Client: Which surface of the target does this nanobody cover?

Consultant: On the Xcc1710-like domain-containing protein from Gammaproteobacteria, it covers a helix bearing an arginine and several hydrophobic side chains, along with nearby strands and part of the N-terminal stretch. All structures and binding effects here are computed estimates, untested by experiment.

Client: The target sequence is: MHFAEDRDIGEFAIRRYGPEGIEVNETLYPGPLLLTPERLETTGLPATLEALDEACLRPWLADRPEILLLGTGSRLRFPDPRLIAWVEAAGTGCEVMDTPAACRTWNILASDRRRVVALLFPL

The starting nanobody is: QVQLVESGGGSVQAGGSLRLSCAASGVTISDASMGWFRQAPGKQREFVAAIVSDRGITYYADSVKGRFTITRDNAKNTMYLQMDSLKPEDTAVYYCNADVEGPGNRLGSYWGQGTQVTVSS

Consultant: Numbering runs sequentially along each chain, with no antibody scheme. Every swap is in the binder, and each mutant is compared with the template, the best design so far.

Client: Is the Gly104→Trp mutant a weaker or stronger partner for the target?

Consultant: Neither, by prediction, so the template stays. This CDR3 glycine only grazes the target's Arg16, and tryptophan, for all its size, does no more.

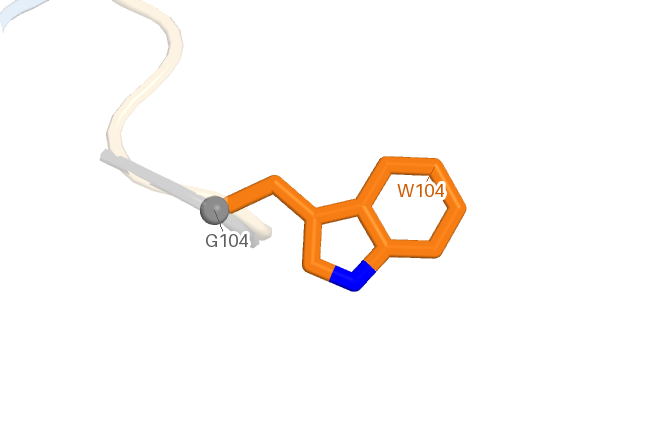
Gly104→Trp, with the old side chain gray and the new one orange; target residues, blue in close-ups, are too distant to be drawn here. Dashes in these pictures mark polar contacts in a single prediction; some don't hold up in repeat predictions, and the text doesn't count them.

Client: Is it correct that Asp31→Gln, Leu107→Lys and Ser109→Arg together outperform the template?

Consultant: No, the mutant is predicted to underperform. In CDR3, Leu107 nestles among the target's Ile14, Arg15, Tyr17, Cys103 and Arg104, with a backbone hydrogen bond to Arg15. Lysine keeps only the Tyr17 contact, and the binder's Asn105 loses its backbone pairing with that tyrosine. Gln31 preserves a backbone bond to target Arg104, while Arg109 reaches target Ile9 and Asn107. A charge in leucine's largely hydrophobic niche is a plausible culprit, though it isn't isolated.

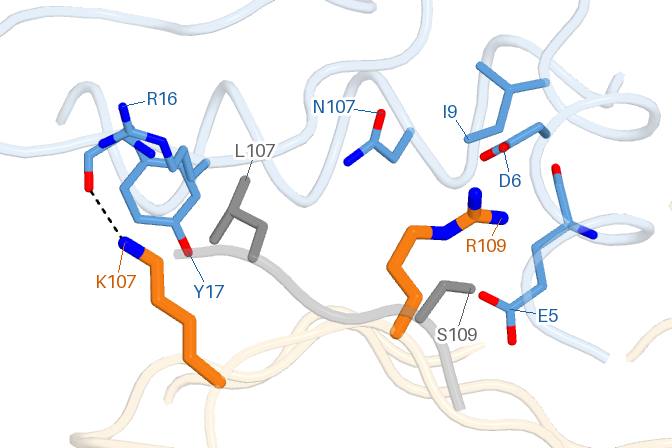
Leu107→Lys and Ser109→Arg, with the old binder laid onto the new pose, near target Ile9, Arg16, Tyr17 and Asn107.

Client: How would Asp31→Gln, Ala50→Met and Val52→Gln change engagement with the target?

Consultant: They are expected to weaken it. In CDR2, Met50 lies against the target's Thr105, Ile108 and Leu109, where alanine made little contact, but position 52 trades target Thr105 for Met97. In CDR1, position 31 loses its backbone bond to target Arg104. The blame can't be assigned to one swap.

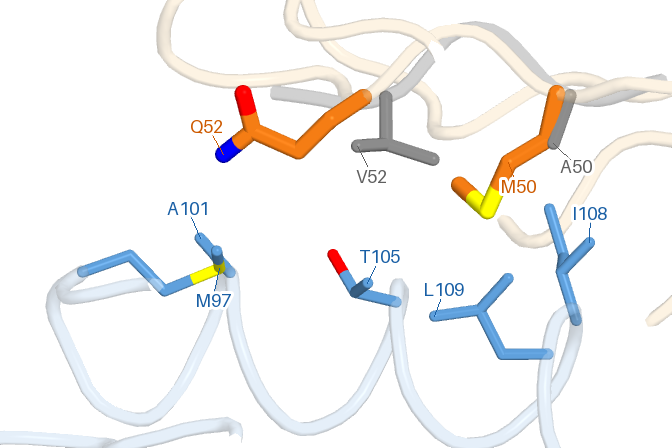
Ala50→Met and Val52→Gln with target Met97, Ala101, Thr105, Ile108 and Leu109.

Client: Does Asn105→Gly leave affinity intact?

Consultant: Predicted affinity actually increases, and this becomes the template. The CDR3 asparagine pairs backbone to backbone with the target's Tyr17, while its side chain adds packing and another hydrogen bond. Glycine keeps only the backbone pairing. Lost contacts don't explain a gain, but glycine's flexibility may let the loop make that bond with less strain.

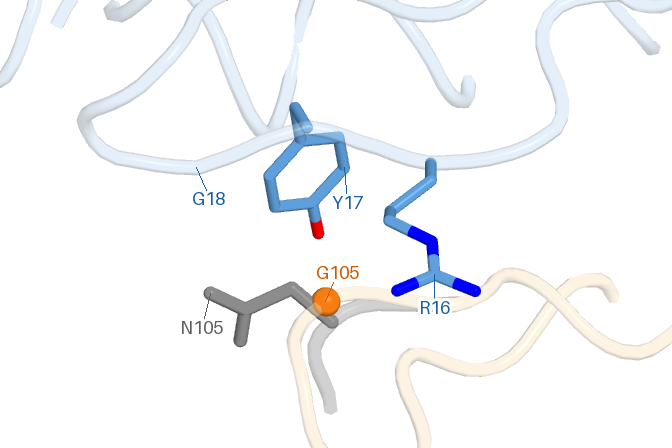
Asn105→Gly beside target Arg16, Tyr17 and Gly18.

Client: Does Gly104→Glu make a weaker or stronger partner?

Consultant: Apparently neither, in the model, so it isn't kept. Glutamate forms a salt bridge with the target's Arg16, which glycine hardly reaches. Such a pair, if exposed to water, may earn little more than it costs in lost hydration.

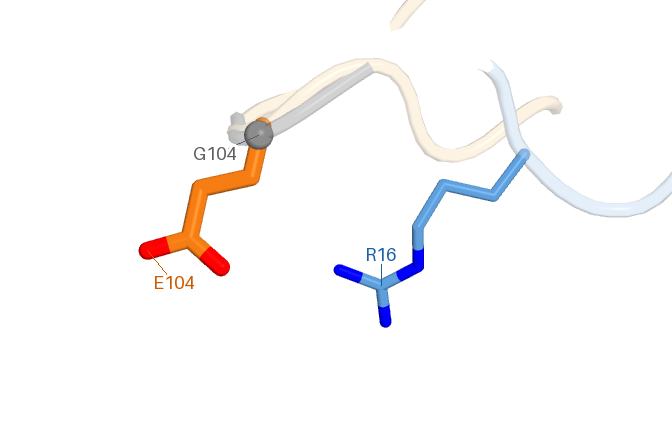
Gly104→Glu beside target Arg16.

Client: Is it fair to say that Ser33→Asp, Asp99→Gln and Gly104→Glu together outperform the template?

Consultant: Yes, they are predicted to, and all three carry forward. In CDR1, Asp33 gives up serine's contact with target Ile108 but forms a salt bridge with target Arg104. In CDR3, Asp99 touches only the target's Ile108, whereas glutamine also lies along Arg104 and hydrogen-bonds to Asn107. Glu104 makes scant contact and is neutral alone, so the gain probably comes from one or both of the others.

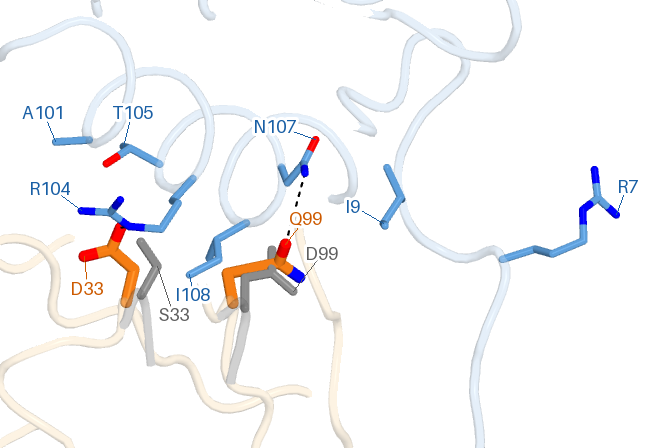
Asp99→Gln and Ser33→Asp with target residues including Arg104, Asn107 and Ile108.

Client: What would Gly105→Val do to engagement?

Consultant: It weakens modelled engagement, so glycine stays. Valine keeps the backbone bond to target Tyr17 and adds packing there, while the binder's Gln99 slips off target Arg104. Both asparagine and valine touch the tyrosine more yet fare worse than glycine, suggesting that backbone freedom matters most here.

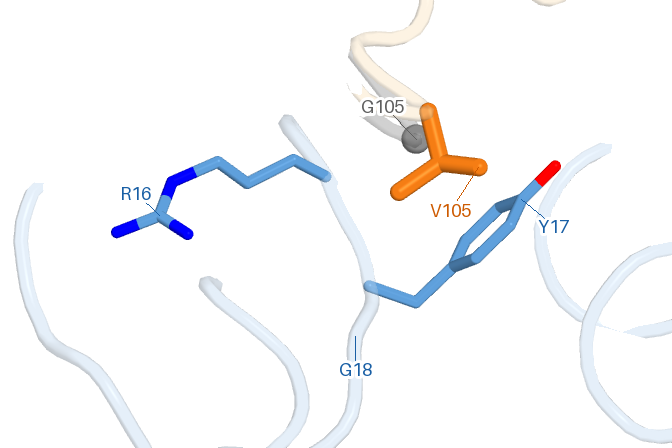
Gly105→Val beside target Arg16, Tyr17 and Gly18.

Client: Does affinity survive Ala50→Leu, Glu101→Asp and Leu107→Phe intact?

Consultant: No, computed affinity drops sharply. Leu50 gains packing against target Ile108 and Leu109. Asp101 retains glutamate's hydrogen bond to target Tyr17 and salt bridge to target Arg104, but the shorter chain no longer rests on the tyrosine. Phe107 keeps leucine's contacts and adds target Arg16. These changes hardly explain so large a loss; crowding by the bigger side chains is one possibility.

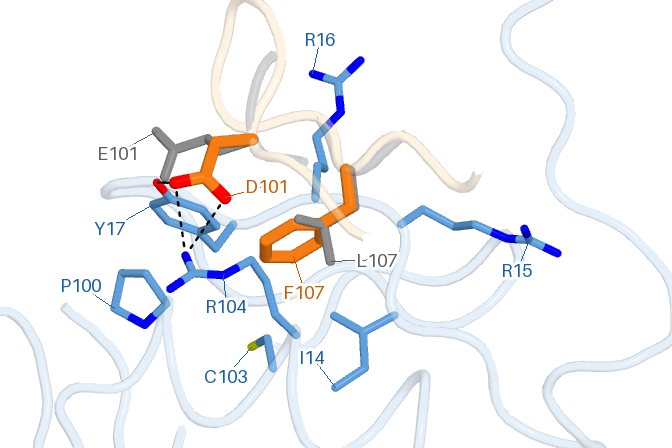
Leu107→Phe and Glu101→Asp with target residues including Ile14, Arg16, Tyr17 and Arg104.

Client: Is the Asp33→Phe mutant a weaker or stronger partner?

Consultant: Stronger, the prediction suggests, and it becomes the template. Phenylalanine gives up the salt bridge to the target's Arg104 but still lies against that residue and also reaches the neighboring Ala101. The binder's Glu101 loses its own bridge to that arginine, while its Lys65 gains one with target Glu66. A flat ring may suit the alanine and the arginine's long side chain better than a charge does.

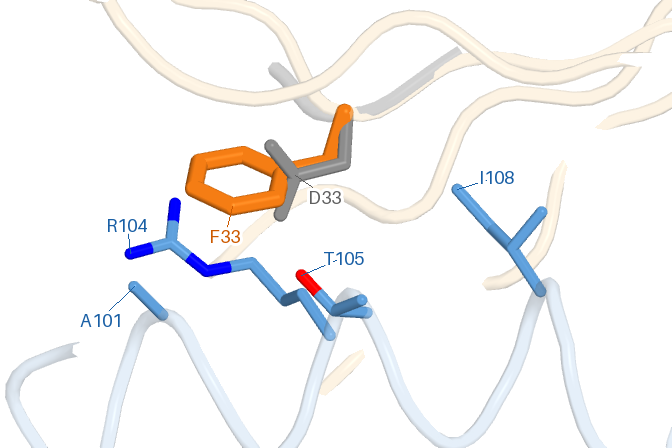
Asp33→Phe with target Ala101, Arg104, Thr105 and Ile108.

Client: Is it correct that Leu107→Tyr outperforms the template?

Consultant: No, it is expected to underperform. Tyrosine keeps leucine's contacts, adds target Arg16 and hydrogen-bonds to the backbone of target Pro100. However, the binder's Glu101 loses both its bond and its packing with target Tyr17, and the salt bridge from binder Lys65 disappears. The larger ring may fit only at its neighbors' expense.

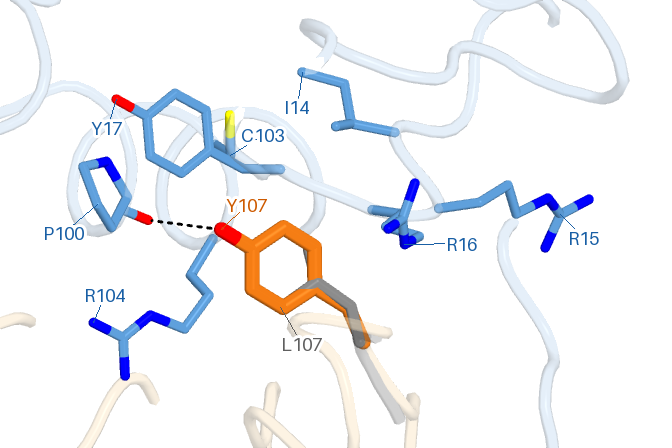
Leu107→Tyr with target residues including Arg16, Tyr17, Pro100 and Arg104.

Client: How would Phe33→Trp, Gly35→Ala and Arg106→Leu alter engagement?

Consultant: They greatly weaken it in the model. Trp33 extends phenylalanine's footprint to the target's Thr105 and Ile108, hydrogen-bonding to Thr105 and the Ala101 backbone. Ala35 also meets target Ile108, and Leu106 replaces a like-charge encounter with target Arg16 by packing. Yet binder Phe37 loses target Ile108, and binder Tyr59 loses its bond to target Glu95. Extra bulk may unseat the binder from the helix, though no single swap can be blamed.

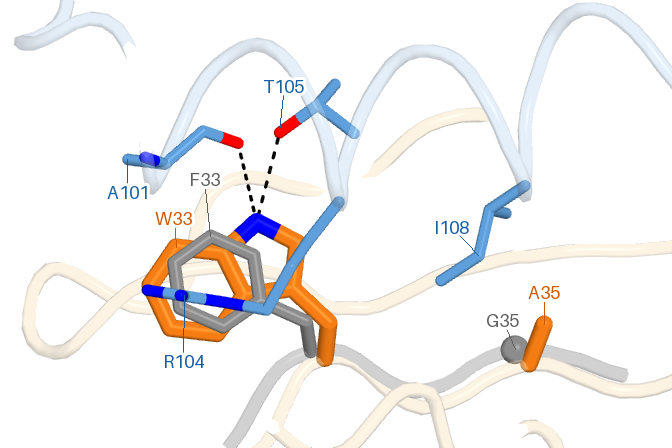
Phe33→Trp and Gly35→Ala with target Ala101, Arg104, Thr105 and Ile108.

Client: Does Gly35→Asp leave affinity intact?

Consultant: No, predicted affinity falls steeply. Glycine just brushes target Ile108, whereas aspartate forms a salt bridge with target Arg7. Meanwhile the framework's Phe37 and Phe47 lose target Ile108 and Leu109 respectively, and binder Tyr59 again loses its hydrogen bond. A charged side chain beside this hydrophobic patch probably disrupts more than the bridge repays.

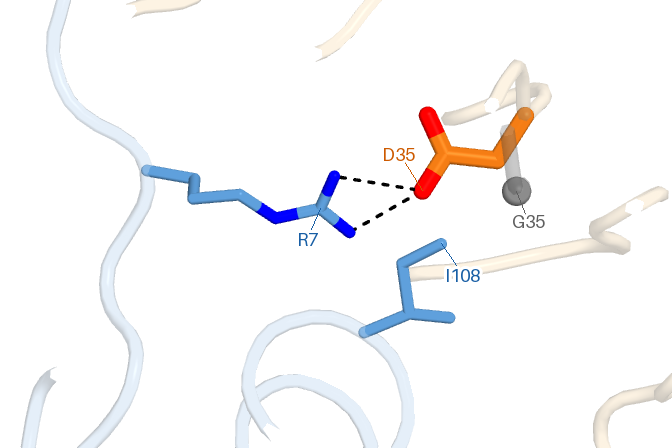
Gly35→Asp with target Arg7 and Ile108.

Client: Would Phe33→Pro give a weaker or stronger partner?

Consultant: Weaker, by prediction. Proline keeps contact with the target's Arg104 but exchanges Ala101 for Thr105 and Ile108. The same two framework contacts vanish, as does the bond from binder Arg55 to the backbone of target Val96. Proline's compact, rigid ring may shift how the binder sits.

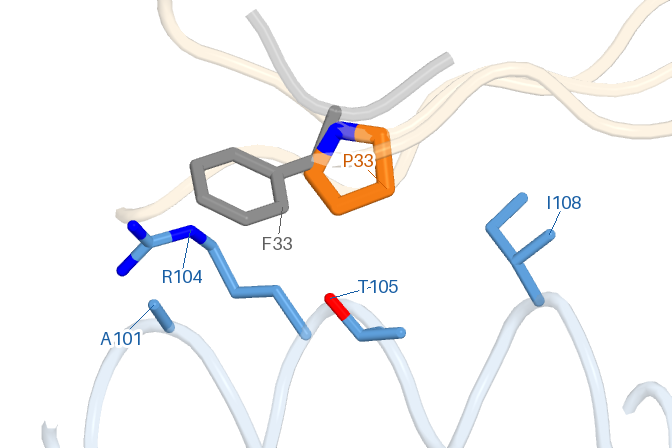
Phe33→Pro with target Ala101, Arg104, Thr105 and Ile108.

Client: Can we say that Phe33→Met outperforms the template?

Consultant: No, its computed binding is poorer. Methionine touches target Ala101 and Arg104 just as phenylalanine does, so its own contacts don't explain the result. Binder Glu101 regains its salt bridge, but binder Arg55 again loses its bond to target Val96. Shape seems to matter here, beyond hydrophobicity alone.

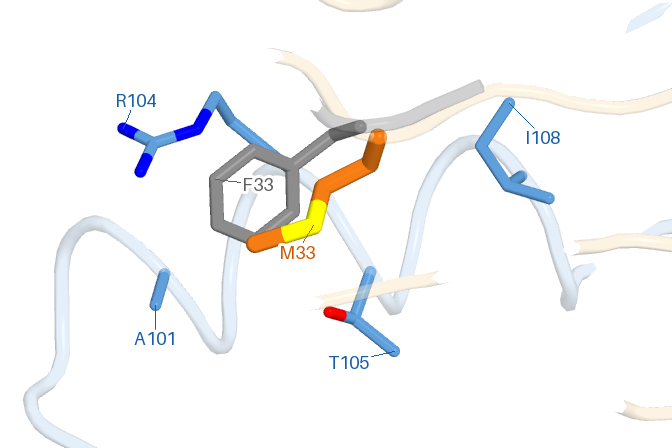
Phe33→Met with target Ala101, Arg104, Thr105 and Ile108.

Client: How would Glu104→Gly change engagement?

Consultant: Predicted engagement is about unchanged, so glutamate stays. Either residue merely skims target Arg16 and Tyr17, which fits a position that contributes little.

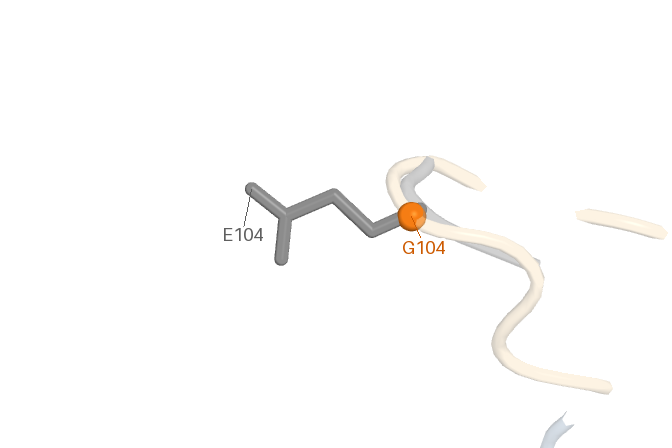
Glu104→Gly, with no target residue close enough to be drawn.

Client: Which design comes out best overall?

Consultant: The one carrying Ser33→Phe, Asp99→Gln, Gly104→Glu and Asn105→Gly. It is predicted to bind far better than the start, with a confidently modelled interface.

Its sequence is: QVQLVESGGGSVQAGGSLRLSCAASGVTISDAFMGWFRQAPGKQREFVAAIVSDRGITYYADSVKGRFTITRDNAKNTMYLQMDSLKPEDTAVYYCNAQVEGPEGRLGSYWGQGTQVTVSS

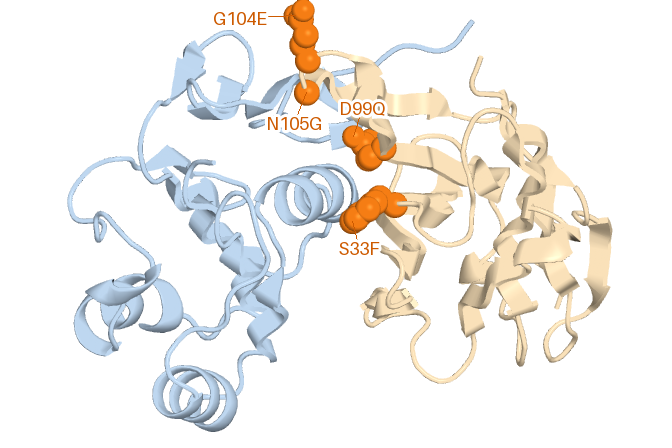
The whole final complex, with the target pale blue, the binder pale orange and the side chains that differ from the start as orange spheres.

Client: So what does this target want from a binder?

Consultant: Along the helix, the predictions favor phenylalanine at binder position 33, against target Ala101 and Arg104, over aspartate, proline or methionine. Glutamine at 99 offers a neutral hydrogen-bonding partner for target Asn107, though its benefit is never isolated. The binder's aromatic Phe37, Phe47 and Tyr59 cover the target's Ile108 and Leu109 patch, with glycine at 35 apparently leaving them room.

Along the strand around target Tyr17, they favor a CDR3 with glycine at 105 and leucine at 107, both making backbone hydrogen bonds, and Glu101 resting on the tyrosine. Binder position 104 tolerates glycine, glutamate or tryptophan.

They disfavor aspartate at binder position 35, asparagine or valine at 105, and tyrosine at 107. Bulk at 50 and lysine or phenylalanine at 107 are suspect too, but appear only in combined mutants. An added salt bridge or hydrogen bond is not expected to help if it costs the packing already in place.